Biochemist: What are we starting from, and how does it sit?

Structural biologist: A 77-residue minibinder against the endoribonuclease YbeY from Chloroflexota. Its first helix lies across the target's strands and neighbouring loops, while both its first and second helices meet the target helix carrying S56, L57, I60 and H61. All structures and changes in binding here are computed, not measured.

Biochemist: For reference, the target sequence is: MRDDIQIELAIDIPDANDILPYLHGMKEIATVVLRHCGISTGAASLAFTDDSTIQSLNKIHRGLDEITDVLSFSNNYEGEYYGSEKGCLARDFEGQFVLPPGELFQIGEVLISVPQAGRQAKENGINIEAELVKLVAHGFLHLLGYDHTKPDERLEMEKMEKDIIQKASRHD

The starting binder is: MSVEYLLAKIYIYFMVFMSEMRKIRRKAERAKASGELTKEKAKKILEEGKELIEKYLEQFKKLAKDVDELKEEIEKQ

Structure prediction before any mutation:
Amino acid sequence: MRDDIQIELAIDIPDANDILPYLHGMKEIATVVLRHCGISTGAASLAFTDDSTIQSLNKIHRGLDEITDVLSFSNNYEGEYYGSEKGCLARDFEGQFVLPPGELFQIGEVLISVPQAGRQAKENGINIEAELVKLVAHGFLHLLGYDHTKPDERLEMEKMEKDIIQKASRHD
Amino acid sequence: MSVEYLLAKIYIYFMVFMSEMRKIRRKAERAKASGELTKEKAKKILEEGKELIEKYLEQFKKLAKDVDELKEEIEKQ
Repeated sequence: MRDDIQIELAIDIPDANDILPYLHGMKEIATVVLRHCGISTGAASLAFTDDSTIQSLNKIHRGLDEITDVLSFSNNYEGEYYGSEKGCLARDFEGQFVLPPGELFQIGEVLISVPQAGRQAKENGINIEAELVKLVAHGFLHLLGYDHTKPDERLEMEKMEKDIIQKASRHD
Repeated sequence: MSVEYLLAKIYIYFMVFMSEMRKIRRKAERAKASGELTKEKAKKILEEGKELIEKYLEQFKKLAKDVDELKEEIEKQ
């Protein structure tokens, strides 16, 4: 059976040359997350942006005029977590909609502030690549309905993030 | 700021806008398919689309000013 997961990458970070290979590599991390959660087909976007852009989008969509590290815009979830059924798979995305010919199901969008990720990496004593992997995994789990604000869901989410990060690191 | 990065920023705003409009479109399609698209629900969904458009119009106006400023910087070179 053939997987058809497409991740569109957008990078709006001037002077990011030192980390560009890491940013491009995050498409594979996103794909690993989706496959781990049982998604075999679909499209998503991953954007690496600055503080001002993510703050503006946070204000537009969450009413919070503040910088955040990750924003997720899920196509199937309105902010509630349903990851308790059959592992990560919250719903059958393909079975709920009639798609135009040639269109992949749109899973959602994940945006990360690279400057904020840098500050968090320094605070946590890790390199920025490791922090980016964590944030990408976190963002894509949110697309699938995981919610870190509930204790049971947060623990499950953290375990999945750890497993995904270990799997990604072993491929290097 | 370079041309490439300003255009990438504009692309990111448009990407998120399209993602949220897609949700609104699919909400209407889902309601119609299930027979739940009443006049009241249709008006509510249309209002959601209008509000999203209005929020992004302000942001796109700001981005258009950024384009003009970059054009002025380039002209001074």

What about Q to M at binder position 59?

Structural biologist: Q59, in the second helix, hydrogen-bonds to target S56. Predicted binding is about the same. Methionine only grazes S56, so that bond seems dispensable. We keep the starting design as the incumbent, the best so far, on which each candidate is built and against which it is judged.

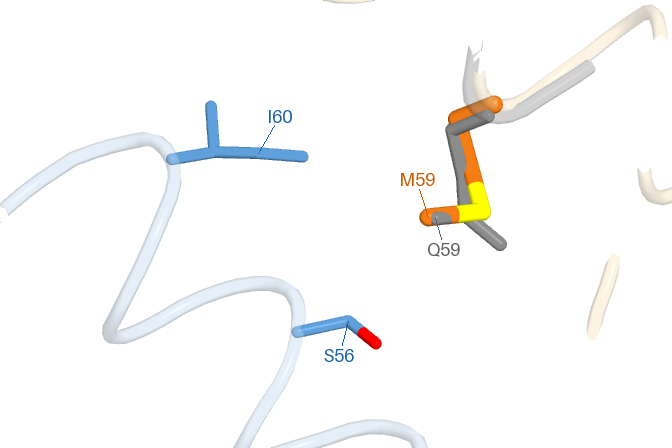
Q to M at position 59 near target S56 and I60, with the old side chain gray, the new one orange and target residues blue. Only one of the repeated predictions is pictured each time, with dashes for its possible hydrogen bonds; some don't hold up in repeat predictions, and the text doesn't count them.

Biochemist: And K to E at position 9?

Structural biologist: K9, in the first helix, rests against target D12 and forms a salt bridge with D50. The substitution is expected to make little difference, and K9 stays. Glutamate brushes target D12 and T53, and binder K55 loses its bond to target I60's backbone. The contacts don't explain why reversing the charge is tolerated.

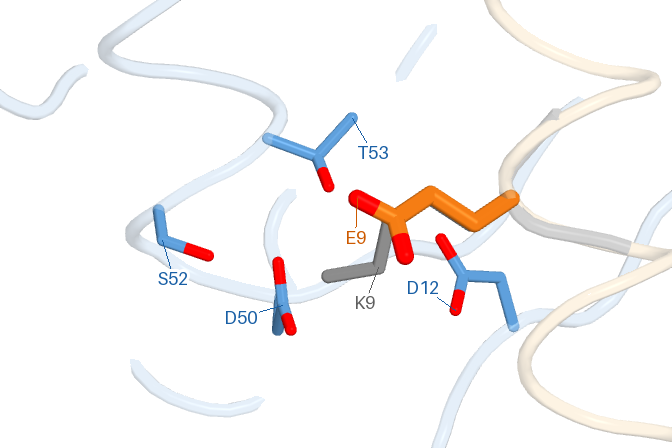
K to E at position 9, with target D12, D50, S52 and T53.

Biochemist: What does E to M at position 20 do?

Structural biologist: E20, midway along the first helix, lies against target H61 and F73. This candidate is predicted to bind more tightly and becomes the incumbent. Methionine touches the same rings, and binder K23 gains a hydrogen bond to target Y77's backbone. A nonpolar chain probably suits this aromatic patch better than a carboxylate, which is costly to shield from water.

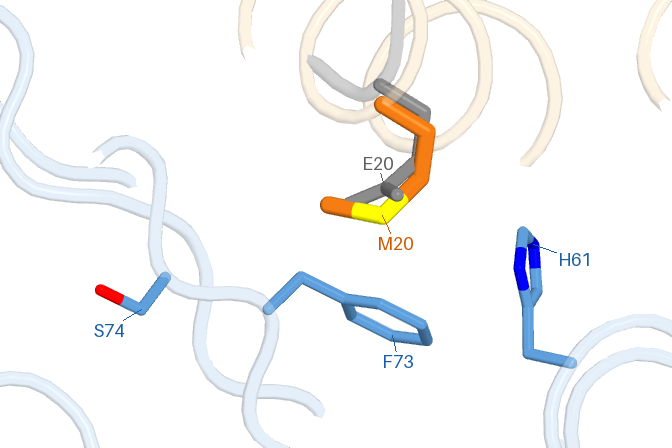
E to M at position 20, with target H61, F73 and S74.

Biochemist: How about Y to L at position 56?

Structural biologist: Binder Y56, in the second helix, contacts target L57, I60 and H61, and hydrogen-bonds to the histidine. The substitution is expected to hurt, so we drop it. Leucine makes no lasting target contact, and nearby contacts shift, with binder V16 leaving H61. It is probably too short to reach the target helix.

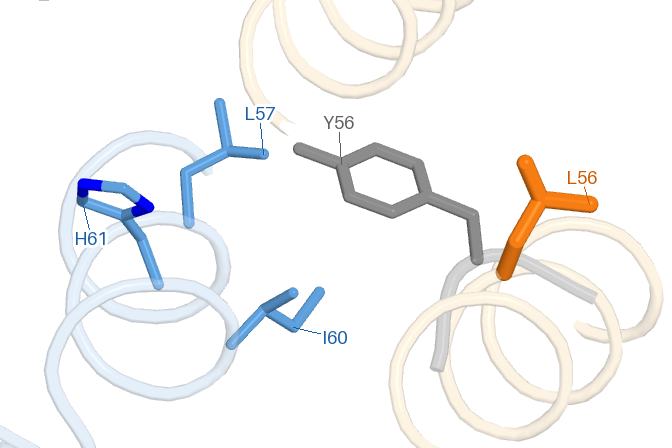
Y to L at position 56, with target L57, I60 and H61.

Biochemist: And Y to F there?

Structural biologist: That removes only the hydroxyl from the tyrosine that bonds to target H61. Predicted binding holds steady, and Y56 stays. Phenylalanine loses H61 but still meets target L57 and I60. Set beside leucine, this suggests the ring matters more than the hydrogen bond.

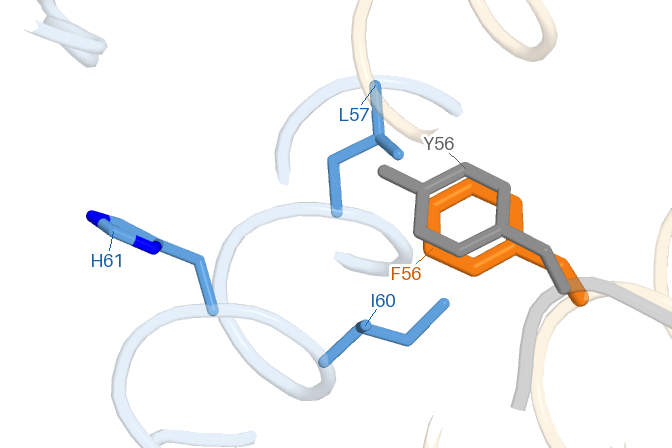
Y to F at position 56, with target L57, I60 and H61.

Biochemist: What about R to K at position 22?

Structural biologist: In the incumbent, first-helix R22 hydrogen-bonds to target N75 and leans on Q106. No appreciable change is predicted, so we keep arginine. Lysine finds no stable partner, and binder K23 loses its bond to target Y77. These loop contacts appear to contribute little.

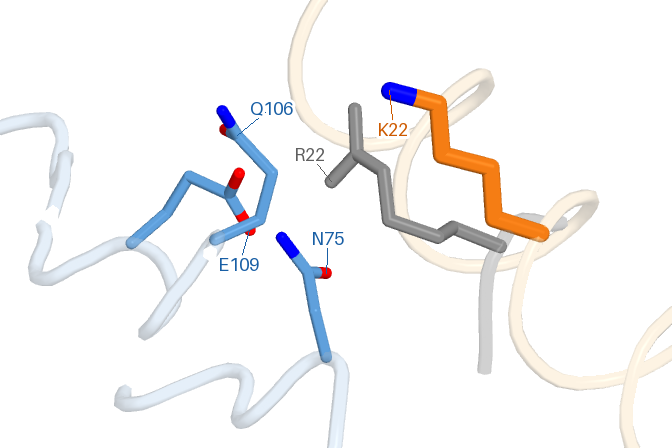
R to K at position 22, with target N75, Q106 and E109.

Biochemist: Suppose we combine Y to I at position 5 with Y to L at position 11?

Structural biologist: Both sit early in the first helix. Y5 covers target D12, I13 and P14, while Y11 touches E8 and A10 and hydrogen-bonds to E8. Together the substitutions are expected to help, and both enter the incumbent. I5 touches only D12 and L11 has no persistent contact, but binder K9 gains a salt bridge to target D12 and a hydrogen bond to T53. Smaller side chains may let this end settle better, though neither substitution can take the credit alone.

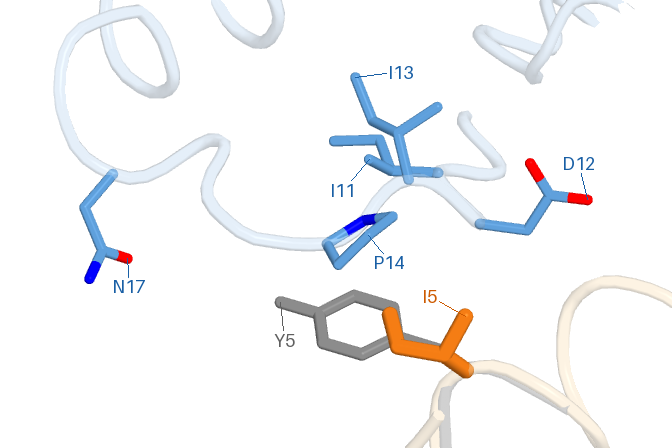
Y to I at position 5, with target I11, D12, I13, P14 and N17.

Biochemist: What of E to L at position 29?

Structural biologist: E29, late in the first helix, has no regular contact with the target. The candidate is predicted to bind about as tightly and is set aside. Leucine finds no partner either, probably because this position lies outside the interface.

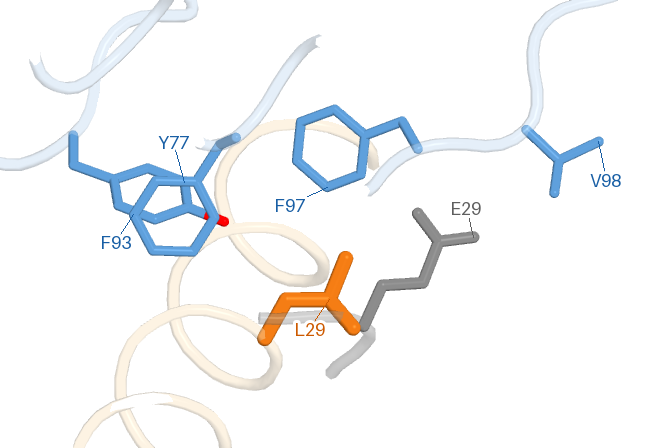
E to L at position 29, with target Y77, F93, F97 and V98.

Biochemist: And M to V at position 20?

Structural biologist: M20 rests on target H61 and F73. Valine is expected neither to help nor to hurt, so methionine stays. It reaches both rings too, suggesting that nonpolar character counts for more than length.

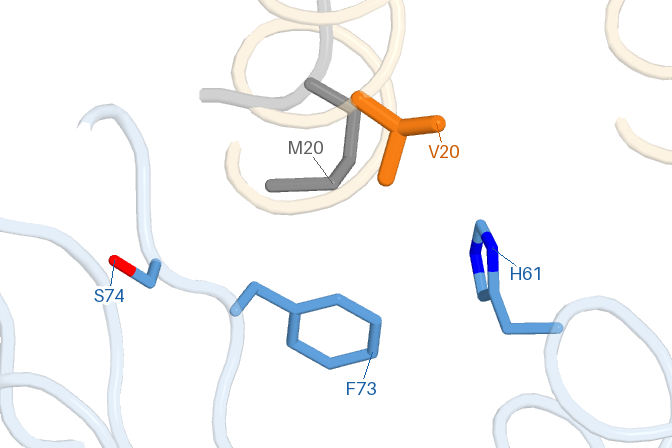
M to V at position 20, with target H61, F73 and S74.

Biochemist: What about M to Y at that position?

Structural biologist: That puts a ring where methionine meets target H61 and F73. This candidate is predicted to bind more weakly and is discarded. Tyrosine keeps both contacts and adds a hydrogen bond to target E80, so the contacts don't explain the loss. Its bulk or polar hydroxyl may suit the site poorly.

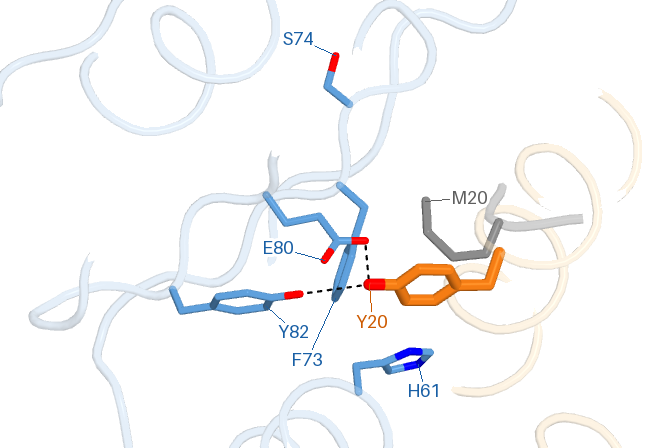
M to Y at position 20, with target H61, F73, S74, E80 and Y82.

Biochemist: How does R to M at position 26 fare?

Structural biologist: R26, in the first helix, hydrogen-bonds to target N76. Expected binding is much the same, and R26 stays. Methionine gives up that bond and only skims target F97. A bond at the rim, where water competes, may be worth little.

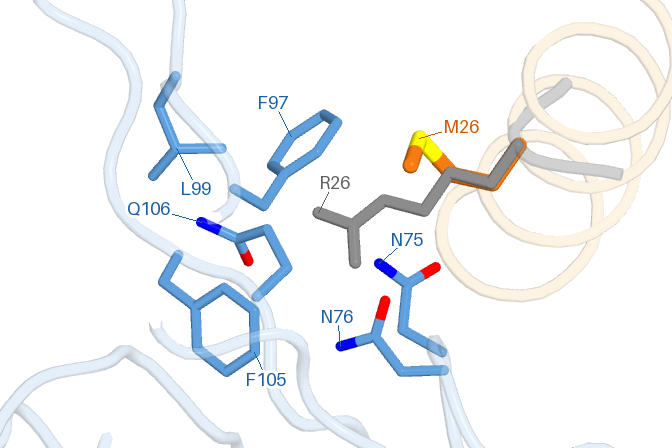
R to M at position 26, with target N75, N76, F97, L99, F105 and Q106.

Biochemist: And R to E at position 22 with R to L at position 30?

Structural biologist: R22 lies against target Q106, while R30, farther along the helix, touches F97 and forms a salt bridge with E78. The pair is predicted to leave binding roughly unchanged, and neither is kept. E22 grazes target N75, L30 has no lasting contact, and binder K9 loses its salt bridge to target D12. Neither arginine looks essential.

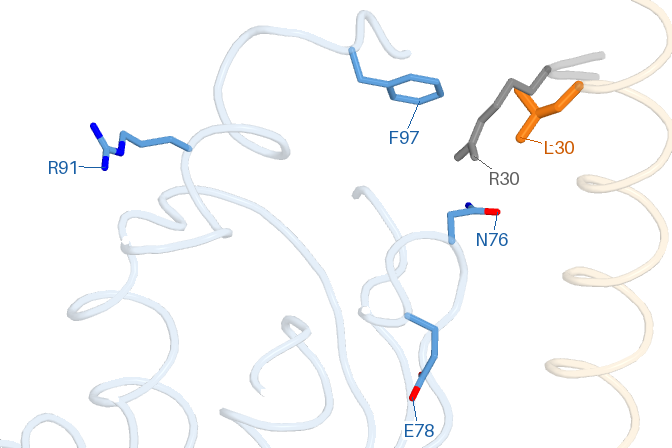
R to L at position 30, with target N76, E78, R91 and F97.

Biochemist: What about R to N at position 26?

Structural biologist: This again replaces the arginine bonded to target N76. The predicted effect is negligible, so the incumbent stands. Asparagine bonds to target N75's backbone instead. With methionine also tolerated, the position seems permissive.

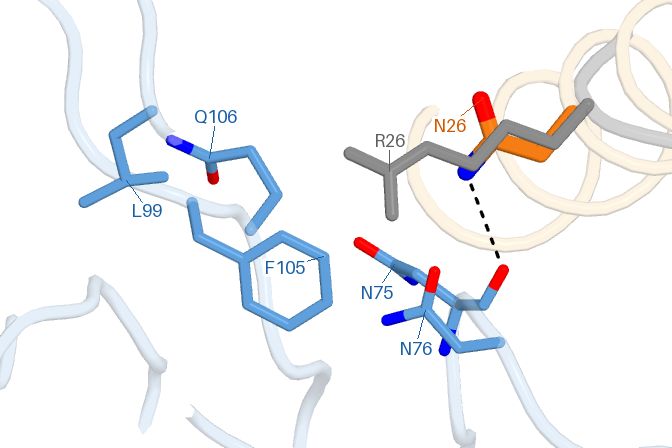
R to N at position 26, with target N75, N76, L99, F105 and Q106.

Biochemist: Take V to I at position 16 together with L to K at position 57.

Structural biologist: First-helix V16 nestles among target L57, H61, F73 and L111. The binder's own L57, in the second helix, makes no consistent target contact. Predicted binding is similar, and neither substitution is adopted. I16 keeps valine's partners and adds target E109, while K57 stays clear. The site apparently accepts an extra carbon without rewarding it.

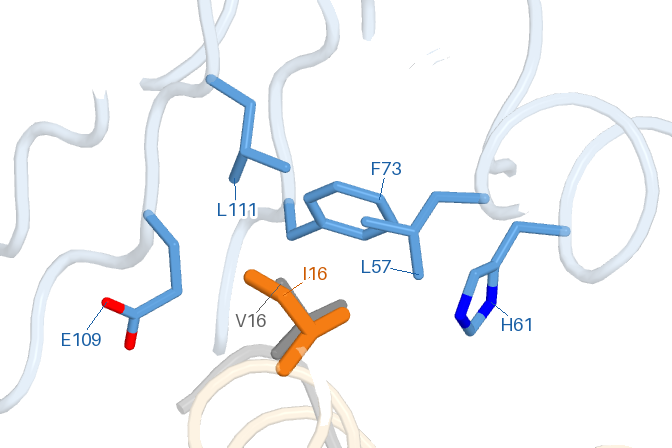
V to I at position 16, with target L57, H61, F73, E109 and L111.

Biochemist: And L to Y at position 11 with V to I at position 16?

Structural biologist: L11 has no steady partner, and V16 sits in that largely nonpolar cluster. The combination is expected to be neutral and isn't carried forward. Y11 regains target E8 and A10, hydrogen bond included, and I16 again reaches E109. This hints that position 11 matters little and that the earlier paired gain owes more to position 5.

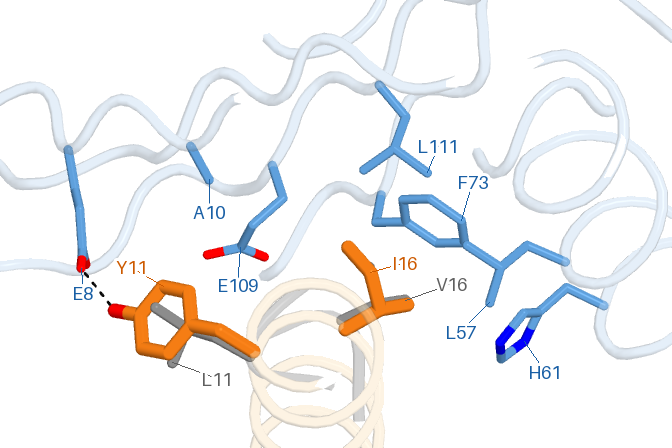
V to I at position 16 and L to Y at position 11, with target E8, A10, L57, H61, F73, E109 and L111.

Biochemist: What does I to A at position 12 do?

Structural biologist: Binder I12, in the first helix, presses against target A10, D12 and A47. The candidate is predicted to bind far more weakly, so isoleucine stays. Alanine scarcely reaches target D12 and L111, and binder K9 loses its salt bridge to D12 and its bond to T53. The target's small alanines probably leave a hollow that needs a larger side chain.

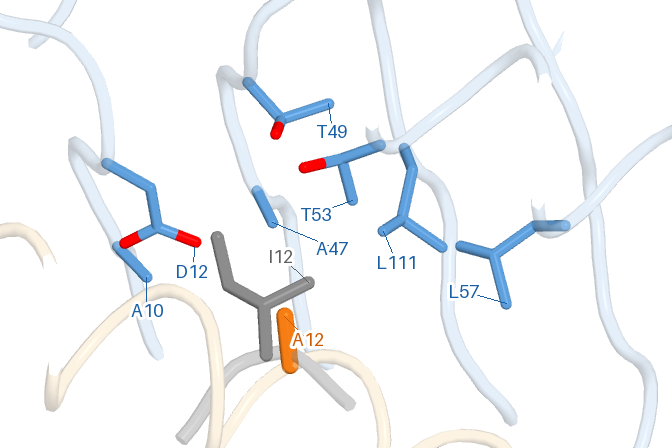
I to A at position 12, with target A10, D12, A47, T49, T53, L57 and L111.

Biochemist: And I to Y at position 5 with M to E at position 20?

Structural biologist: I5 touches target D12, and M20 touches H61 and F73. Restoring these starting residues is expected to hurt greatly, so both substitutions are dropped. Y5 regains target I13 and P14, and E20 meets the same rings, but binder K9 again loses its salt bridge to D12 and its bond to T53. The result fits the earlier gains, though the loss can't be divided between the positions.

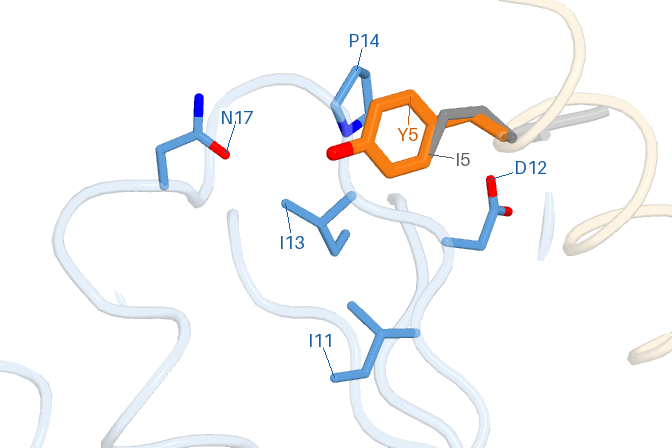
I to Y at position 5, with target I11, D12, I13, P14 and N17.

Biochemist: Which design is best overall?

Structural biologist: The incumbent, carrying Y to I at position 5, Y to L at position 11 and E to M at position 20. It is predicted to bind far more tightly than the start, with a confidently modelled interface.

Its sequence is: MSVEILLAKILIYFMVFMSMMRKIRRKAERAKASGELTKEKAKKILEEGKELIEKYLEQFKKLAKDVDELKEEIEKQ

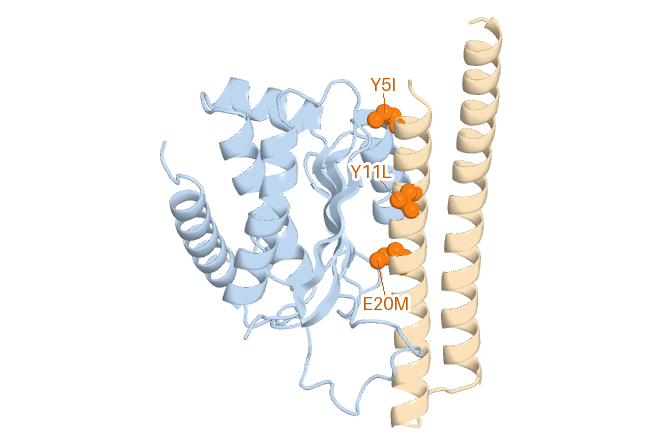
The final complex, with the target pale blue, the binder pale orange and side chains that differ from the start as orange spheres.

Biochemist: So what does this target want from a binder?

Structural biologist: The predictions favor a nonpolar core. Binder position 12 wants a substantial side chain such as isoleucine over target A10 and A47. Position 16 accepts valine or isoleucine, position 20 prefers methionine or valine against target H61 and F73, and position 56 wants an aromatic ring against target L57 and I60. Isoleucine looks preferable to tyrosine at position 5, though it is never varied alone. Polar contacts from positions 9, 22, 26, 30 and 59 appear replaceable, and extra contacts don't guarantee tighter predicted binding. The predictions argue against alanine at 12, glutamate or tyrosine at 20, and leucine at 56.